The target was probable chorismate pyruvate-lyase 1 from Pseudomonas entomophila.

Target sequence: MDNLWTSLPLPGLSDDQRHWLFAPGSLTLRLKALGRFSLEVTQQRIDFPEPGEAHALGCTTDSPAWIREVALKIDDQVMVCARSLTPMRERRPAWPELAGYGGEPLGSMLYNTPDIHRGAFECQRPQADDPLSRLATSLGQPSGKLLARRSRFLRDGQPLLIAECFVEGFWALLQERSAPLKLAI

Starting minibinder sequence: MSEEELKKEIKKLFKELKKKLAKRGKKVAKDFEKWFKVFKEYFGPEAIAKSLKRLIEKLEKKEE

Co-folded model of the target and the binder:
Amino acid sequence: MDNLWTSLPLPGLSDDQRHWLFAPGSLTLRLKALGRFSLEVTQQRIDFPEPGEAHALGCTTDSPAWIREVALKIDDQVMVCARSLTPMRERRPAWPELAGYGGEPLGSMLYNTPDIHRGAFECQRPQADDPLSRLATSLGQPSGKLLARRSRFLRDGQPLLIAECFVEGFWALLQERSAPLKLAI
Amino acid sequence: MSEEELKKEIKKLFKELKKKLAKRGKKVAKDFEKWFKVFKEYFGPEAIAKSLKRLIEKLEKKEE
Repeated sequence: MDNLWTSLPLPGLSDDQRHWLFAPGSLTLRLKALGRFSLEVTQQRIDFPEPGEAHALGCTTDSPAWIREVALKIDDQVMVCARSLTPMRERRPAWPELAGYGGEPLGSMLYNTPDIHRGAFECQRPQADDPLSRLATSLGQPSGKLLARRSRFLRDGQPLLIAECFVEGFWALLQERSAPLKLAI
Repeated sequence: MSEEELKKEIKKLFKELKKKLAKRGKKVAKDFEKWFKVFKEYFGPEAIAKSLKRLIEKLEKKEE
């Protein structure tokens, strides 16, 4: 049980990394400013959460969860891998949008719905066995320099956990596209 | 596998999973049954069967 999620900035983060890990608001809108955005739903399934996920959700590892995994792409290149979980509990699902969204980003619903409350961001460098590292690897992304954030949303007391993992290529893209601006200063 | 064979497989897997979940907690099994009806509306039968098999396999490993 090696959950290394912290609400504090990790050691050795650049200013850009700290900004992107903790910036509020829609990640999708921020990604669209960097290039041509697209989203691929890589998997939706029922599965058990990992122990750290169950803890964050306030459930157990025996509580089946609805899991949605996506790749967020800029110019057809994977830049963020994301994993969303909600436990399958209570008689009425609080988060039916996971099932009905298909290939659409959740961001518009999350930030335009007044009854949804977002918790603080946490961040980590995922270890190789972390579900985010496994997702990134399944998409052909190196696991050695991943940076991740997560937050928990609440609706009617029912949680949705969203974790977003920035792959190494994302930081290279930022350096490439911010270099002219830095020189112009 | 035919659609009819897959439907029979899903019913078998669901009953097995529900029984195993009930050993872990009555509320967990009841909540899963209600959510499974919703889940069936959004996914094809192969994805449903795959999810059920995965959950059963993981519960069997916990029993060992």

All structures and outcomes below were computed predictions, and none was confirmed by experiment.

The first design combined D31K and R54H. The binder's Asp31 had rested on target Arg89 and hydrogen-bonded to the backbone of Glu90, while its Arg54 had formed a salt bridge with target Asp47, close to Arg45. The prediction was reduced binding, so the starting sequence remained the working design. The new Lys31 touched target Glu90, and His54 offered target Asp47 a hydrogen bond in place of the salt bridge. Weaker polar pairing at either site may have contributed.

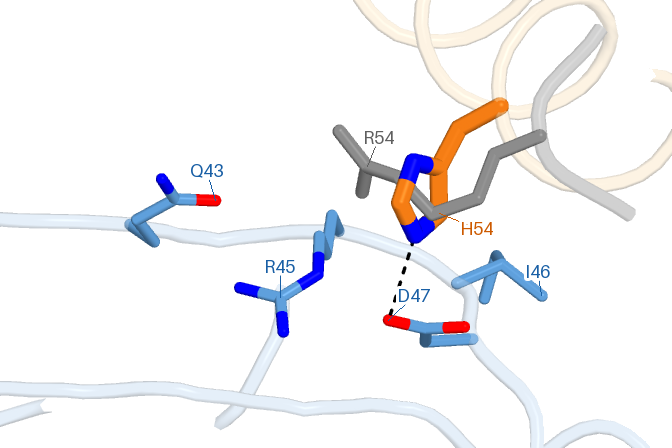
R54H beside target Arg45, Ile46 and Asp47, with the old side chain in gray, the new one in orange and target residues in blue. Each close-up shows one of several predicted models, with close polar atoms joined by dashes; some don't hold up in repeat predictions, and the text doesn't count them.

F39M, Y42K and F43L replaced three aromatic residues in the binder's second helix and the following loop. Phe39 had contacted target Ile46, Tyr42 target Trp66 and Ala99, and Phe43 target Gln44 and Trp66. This variant's predicted binding was slightly stronger, and it became the working design. Lys42 and Leu43 kept their predecessors' partners, Met39 reached target Trp66 and Pro93, and binder Phe36 took over at Ile46. Flexible side chains perhaps fitted this patch better than clustered rings.

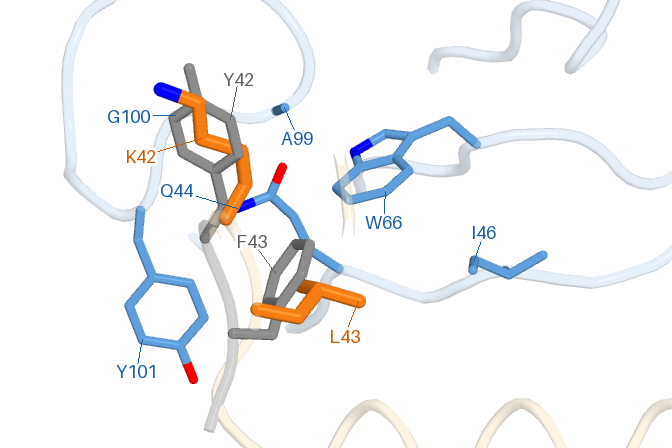
Y42K and F43L near target Gln44, Trp66 and Ala99.

L21W and D31G altered the first-helix leucine that lay against target Phe48 and Pro64, and the aspartate beside target Arg89. Together they pushed predicted binding sharply downward and were dropped. Binder Trp21 kept only Pro64, while Gly31 scarcely reached the target. The bulky indole may have fitted poorly, and glycine may have loosened the second helix.

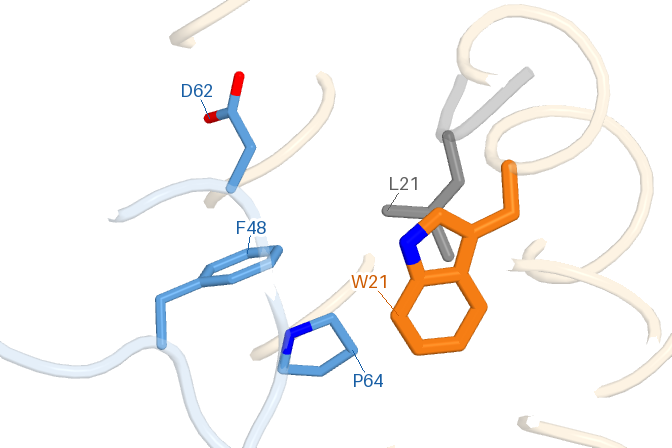
L21W with target Phe48, Asp62 and Pro64.

The next design carried K20L, R54N and K62R. Binder Lys20 had no steady partner, Arg54 paired with target Asp47, and Lys62 bonded to target Asp62 and the Thr61 backbone. Relative to the working design, the modelled interaction was neither stronger nor weaker, and nothing was kept. Arg62 preserved the lysine's bonds and added packing against target Phe48 and Thr61, whereas Asn54 traded a salt bridge for a hydrogen bond. A gain and a loss may have cancelled.

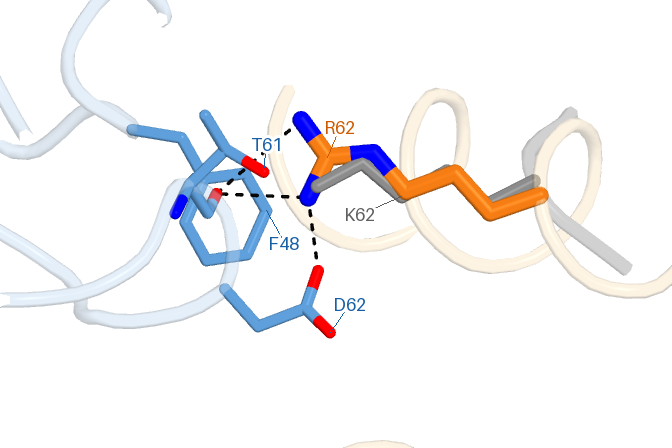
K62R with target Phe48, Thr61 and Asp62.

G44Q and A47I enlarged two small binder residues, in the loop and the third helix, that had made no lasting contact. The prediction was enhanced binding, and both changes entered the working design. The binder's new Gln44 lay against target Tyr101, and its Ile47 against the target's Gln44 and Trp66. The pair probably helped by covering unused surface, with isoleucine offering a nonpolar partner for the tryptophan ring.

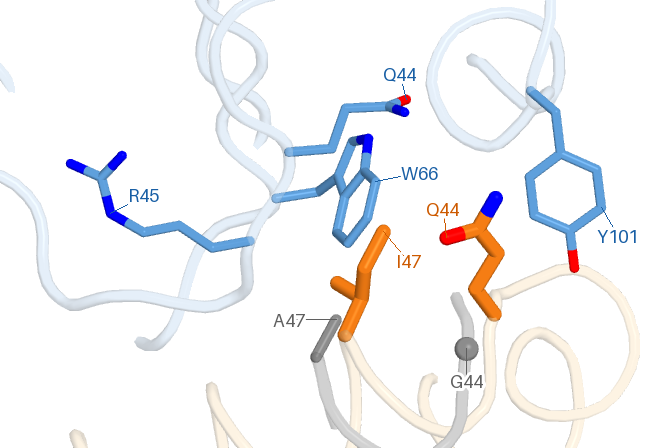
A47I and G44Q near target Gln44, Trp66 and Tyr101.

L43M and L55M exchanged two binder leucines, the first touching target Trp66 and Ala99, the second target Ile46, Asp47 and Phe48. The variant's computed binding was on par with that of the working design, which stood. Met43 gave up Ala99 for target Ile46 and a backbone hydrogen bond to Tyr101, while Met55 added target Pro64. Contacts lost elsewhere, at target Met88 and Pro93, may have offset these additions.

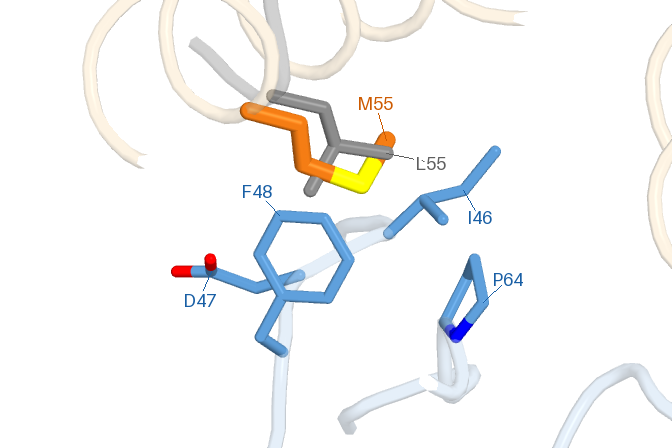
L55M among target Ile46, Asp47, Phe48 and Pro64.

D31Q, V38T and L43Y came next. Binder Asp31 had touched target Arg89, Val38 target Pro93, and Leu43 target Trp66 and Ala99. In effect, the changes moved predicted binding nowhere and were set aside. Gln31 kept its partner, Thr38 hydrogen-bonded to the target's Arg91 backbone instead, and Tyr43 added target Met88. These positions seemed to tolerate more polar side chains that stayed in contact.

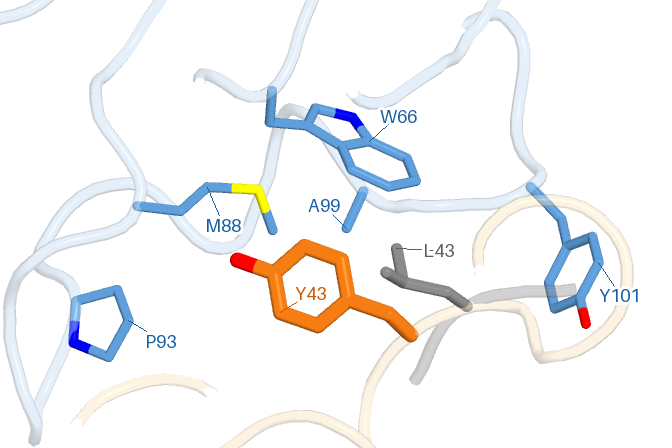
L43Y near target Trp66, Met88 and Ala99.

K42F and R54Q removed two positive charges from the binder. In the working design, Lys42 only grazed target Pro96, Ala99 and Tyr101, and Arg54 sat near the like-charged target Arg45. Against that design, the predicted interaction became far weaker, and the pair was discarded. Phe42 gained packing on target Pro96 and a backbone hydrogen bond to Tyr101, while Gln54 made little contact. Distant contacts with target Asp62 and Pro64 were rearranged, suggesting that the whole binder had shifted.

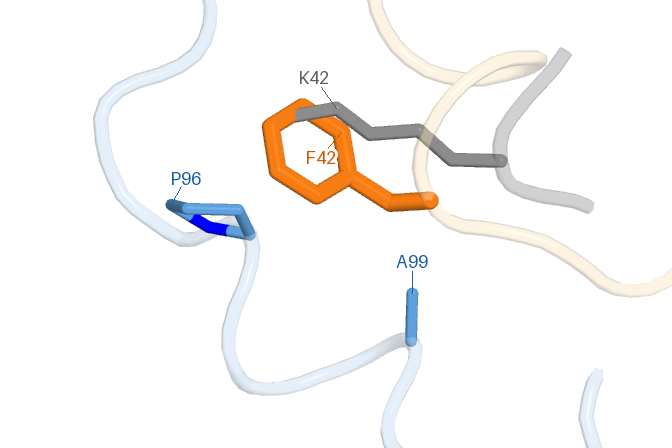
K42F beside target Pro96 and Ala99.

W35F and I47N changed the binder tryptophan lying on target Met88 and Pro93, and the isoleucine lying on target Gln44 and Trp66. The prediction was greatly reduced binding, so neither was retained. Phe35 still reached both partners and added target Arg89, but Asn47 lost steady contact, and the binder's loop let go of target Ala99 and Tyr101. Losing nonpolar cover beside Trp66 was a plausible cause, although the smaller ring at position 35 could have shared the blame.

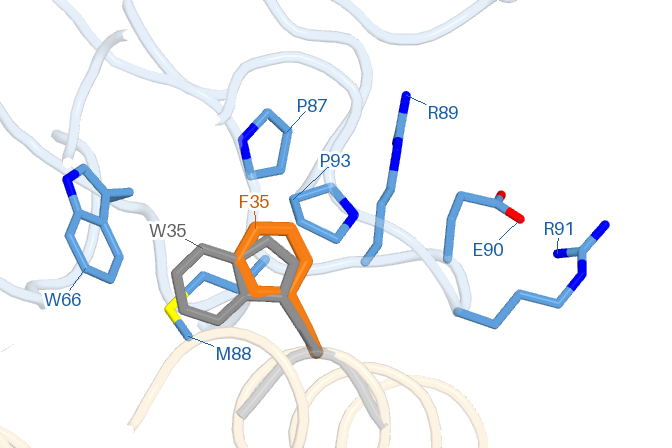
W35F among target Trp66, Met88, Arg89 and Pro93.

L43M was then made alone, at the loop leucine touching target Trp66 and Ala99. This variant's predicted binding was slightly weaker than the working design's, and leucine stayed. Met43 held Trp66 and made a backbone hydrogen bond to target Tyr101, but again left Ala99. A branched side chain may have filled this spot a little better than a linear one.

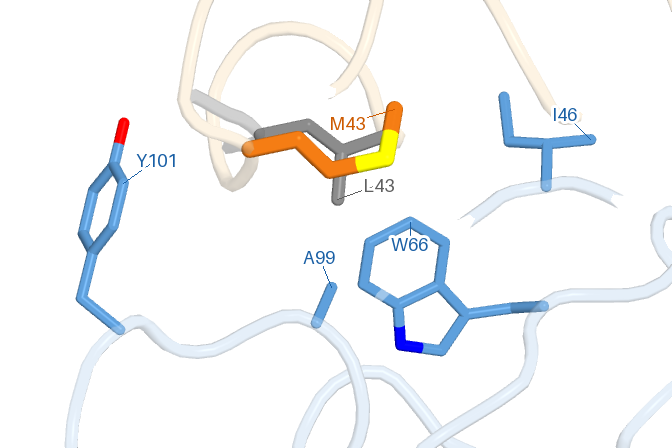
L43M near target Trp66, Ala99 and Tyr101.

K62R was also made alone, replacing the third-helix lysine that formed a salt bridge with target Asp62. It nudged predicted binding upward and joined the working design. Binder Arg62 kept the bridge, hydrogen-bonded to the target's Thr61 backbone and leaned on Phe48. Its longer reach and broad guanidinium group probably allowed all of this at once. Binder Arg54 also regained its bridge to target Asp47.

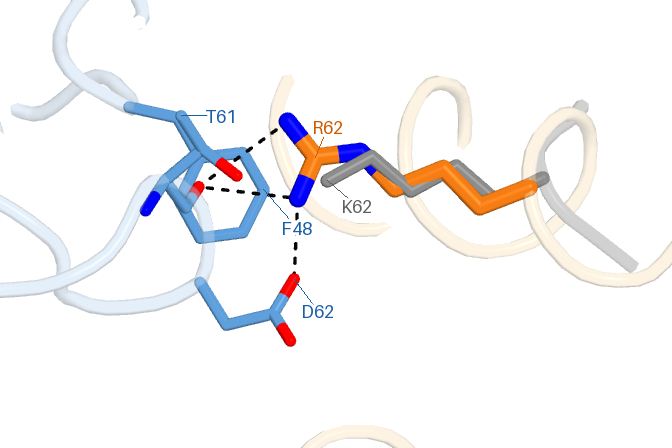
K62R beside target Phe48, Thr61 and Asp62.

V28I lengthened a second-helix valine that only brushed target Asp62 and Pro64. Relative to the working design, it left the modelled interaction about the same and was not adopted. Binder Ile28 reached Asp62, but a hydrocarbon beside a charged carboxylate presumably offered little.

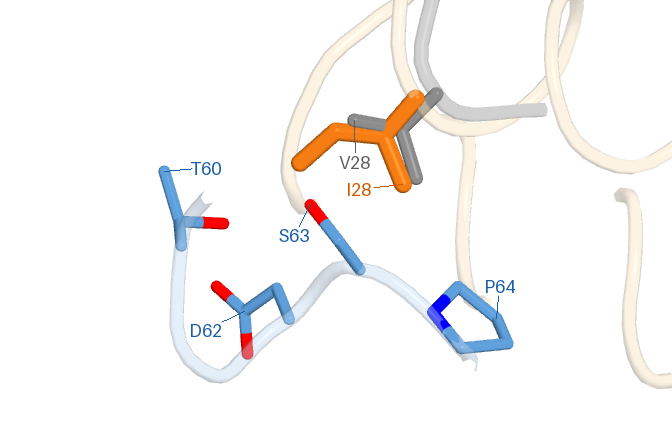
V28I near target Asp62, Ser63 and Pro64.

L17F, K50E and L55A followed. Binder Leu17 and Lys50 had no stable contacts, whereas Leu55 sat against target Ile46, Asp47 and Phe48. The prediction was reduced binding, and the working design was unchanged. Phe17 reached target Ile46, Phe48 and Pro64, but Ala55 hardly met the surface. Shortening that well-packed leucine likely cost more than the new ring could supply, though the changes were not separated.

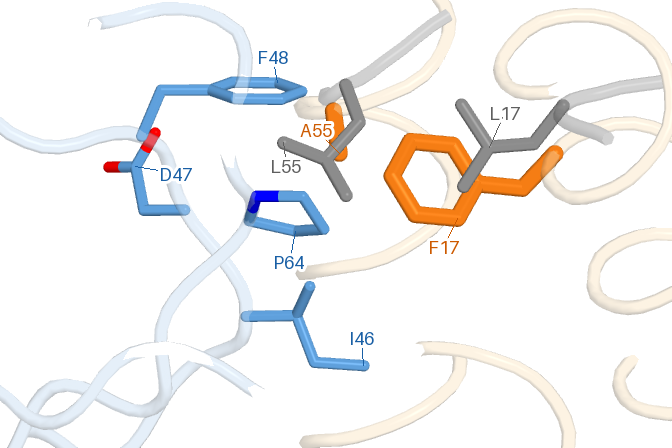
L55A and L17F with target Ile46, Asp47, Phe48 and Pro64.

K19E reversed the charge of a first-helix lysine with no steady partner, and V28I again replaced the valine skimming target Asp62 and Pro64. The variant's expected binding matched the working design's, and neither change was kept. Binder Glu19 stayed off the interface, and Ile28 again met Asp62. A new salt bridge from binder Lys27 to target Glu90 brought no evident benefit.

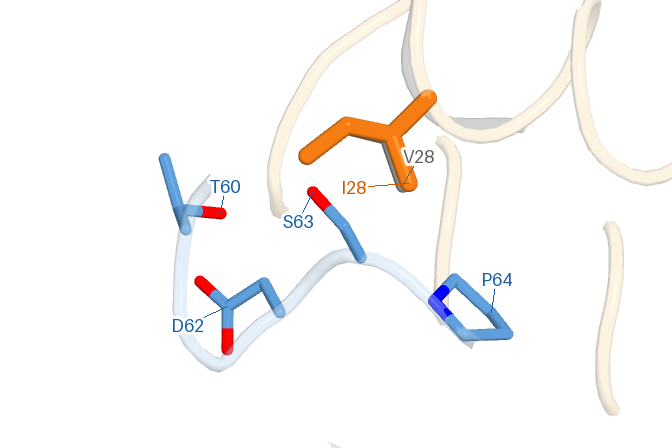
V28I with target Thr60, Asp62, Ser63 and Pro64.

L17F and K37N altered first- and second-helix residues that both lacked a regular partner on the target. They pushed predicted binding upward and were carried forward. Binder Phe17 settled against target Phe48 and Pro64, this time with binder Leu55 intact, while Asn37 made no steady contact. The ring's extension of this nonpolar cluster was the likelier cause, although an indirect effect of K37N could not be excluded.

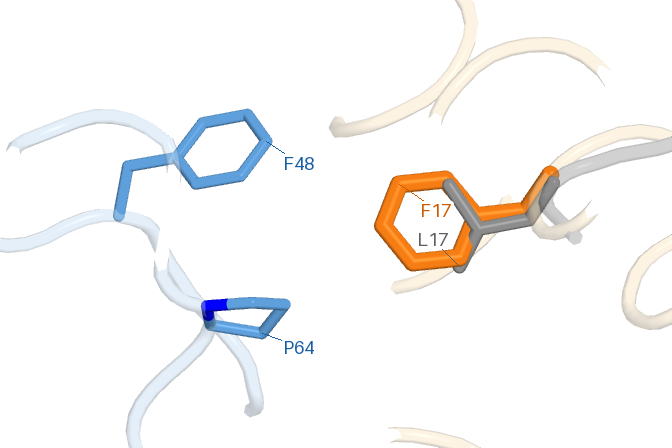
L17F beside target Phe48 and Pro64.

V28I was next paired with E46D. Binder Val28 now touched target Ser63, and binder Glu46, in the third helix, had no steady partner. Relative to the working design, the computed interaction was neither stronger nor weaker, so both were left out. Ile28 switched to target Asp62, and Asp46 remained unengaged. Binder Arg54 lost its bridge to target Asp47 but also left the like-charged Arg45, effects that may have balanced.

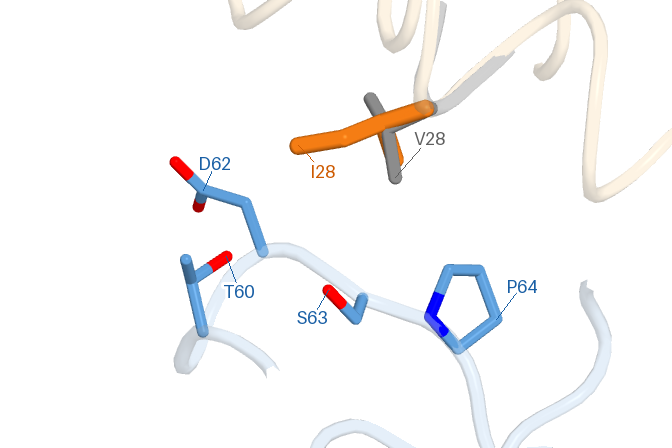
V28I alongside target Asp62 and Ser63.

E9L, V38A and L43I changed a first-helix glutamate off the interface, the valine on target Pro93 and the leucine on target Trp66 and Ala99. The prediction was no real effect on binding, and none was adopted. Binder Leu9 found no partner, Ala38 only skimmed target Arg91, and Ile43 kept the leucine's contacts, apparently serving as an adequate branched substitute.

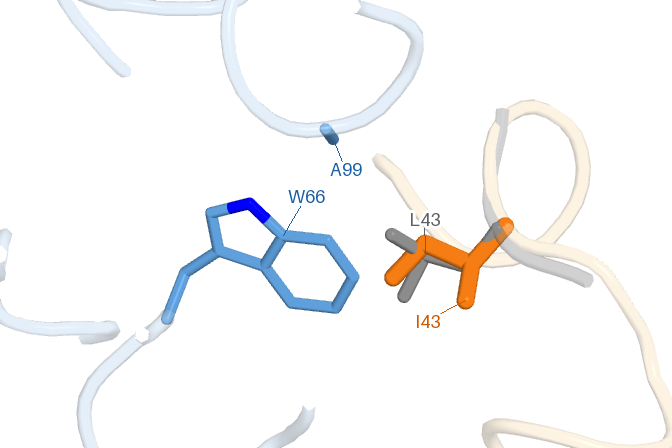
L43I with target Trp66 and Ala99.

V38A and K42S shortened the binder valine on target Pro93 and the lysine lightly touching target Pro96 and Ala99. This variant's predicted binding was level with that of the working design, which was retained. Ala38 still reached Pro93, and Ser42 made only glancing contact with target Ala99 and Tyr101. Neither position seemed to need a large side chain.

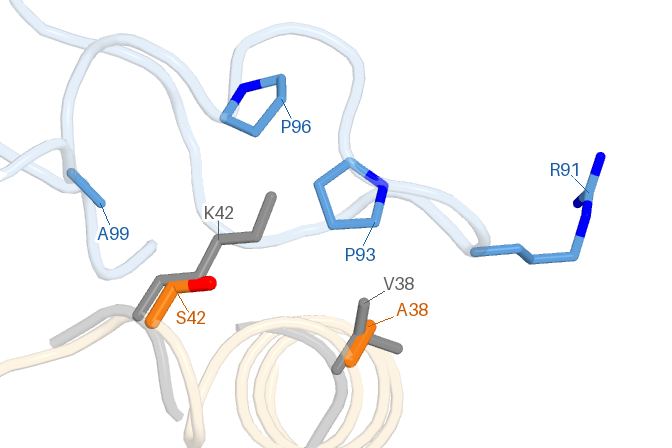
V38A and K42S near target Arg91, Pro93, Pro96 and Ala99.

The best design overall carried L17F, K37N, F39M, Y42K, F43L, G44Q, A47I and K62R. It was predicted to bind far better than the starting sequence, and its interface was modelled with confidence.

Final sequence: MSEEELKKEIKKLFKEFKKKLAKRGKKVAKDFEKWFNVMKEKLQPEIIAKSLKRLIEKLEKREE

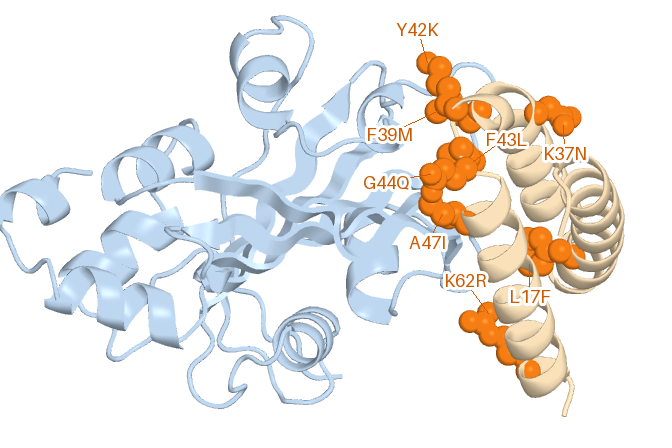
The final complex, with the target in pale blue, the binder in pale orange and side chains that differ from the start as orange spheres.

The predictions favored a binder that covered two largely nonpolar patches. Around target Ile46, Phe48 and Pro64, they favored aromatic rings at binder positions 17 and 32, with leucines at 21, 55 and 59. Around target Trp66, Met88, Pro93 and Ala99, they favored binder Trp35, a flexible Met39 and branched nonpolar residues at 43 and 47, with binder Gln44 reaching target Tyr101. Polar contacts lined the edge: binder Arg24 and Arg62 paired with target Asp62, binder Arg54 and Lys58 paired with target Asp47, and binder Ser51 hydrogen-bonded to the target's Ile46 backbone. Several of these residues were never varied, so their roles rested on modelled contacts alone.

The changes to avoid, each seen only in combination, were those that shrank well-packed side chains or made them polar (L55A, W35F, I47N), put large rings at binder positions 21 or 42, placed glycine or lysine at 31, or placed histidine or glutamine at 54. Extra contacts did not by themselves improve predicted binding, and the clearest gains came when new nonpolar packing was added beside side chains that already fitted.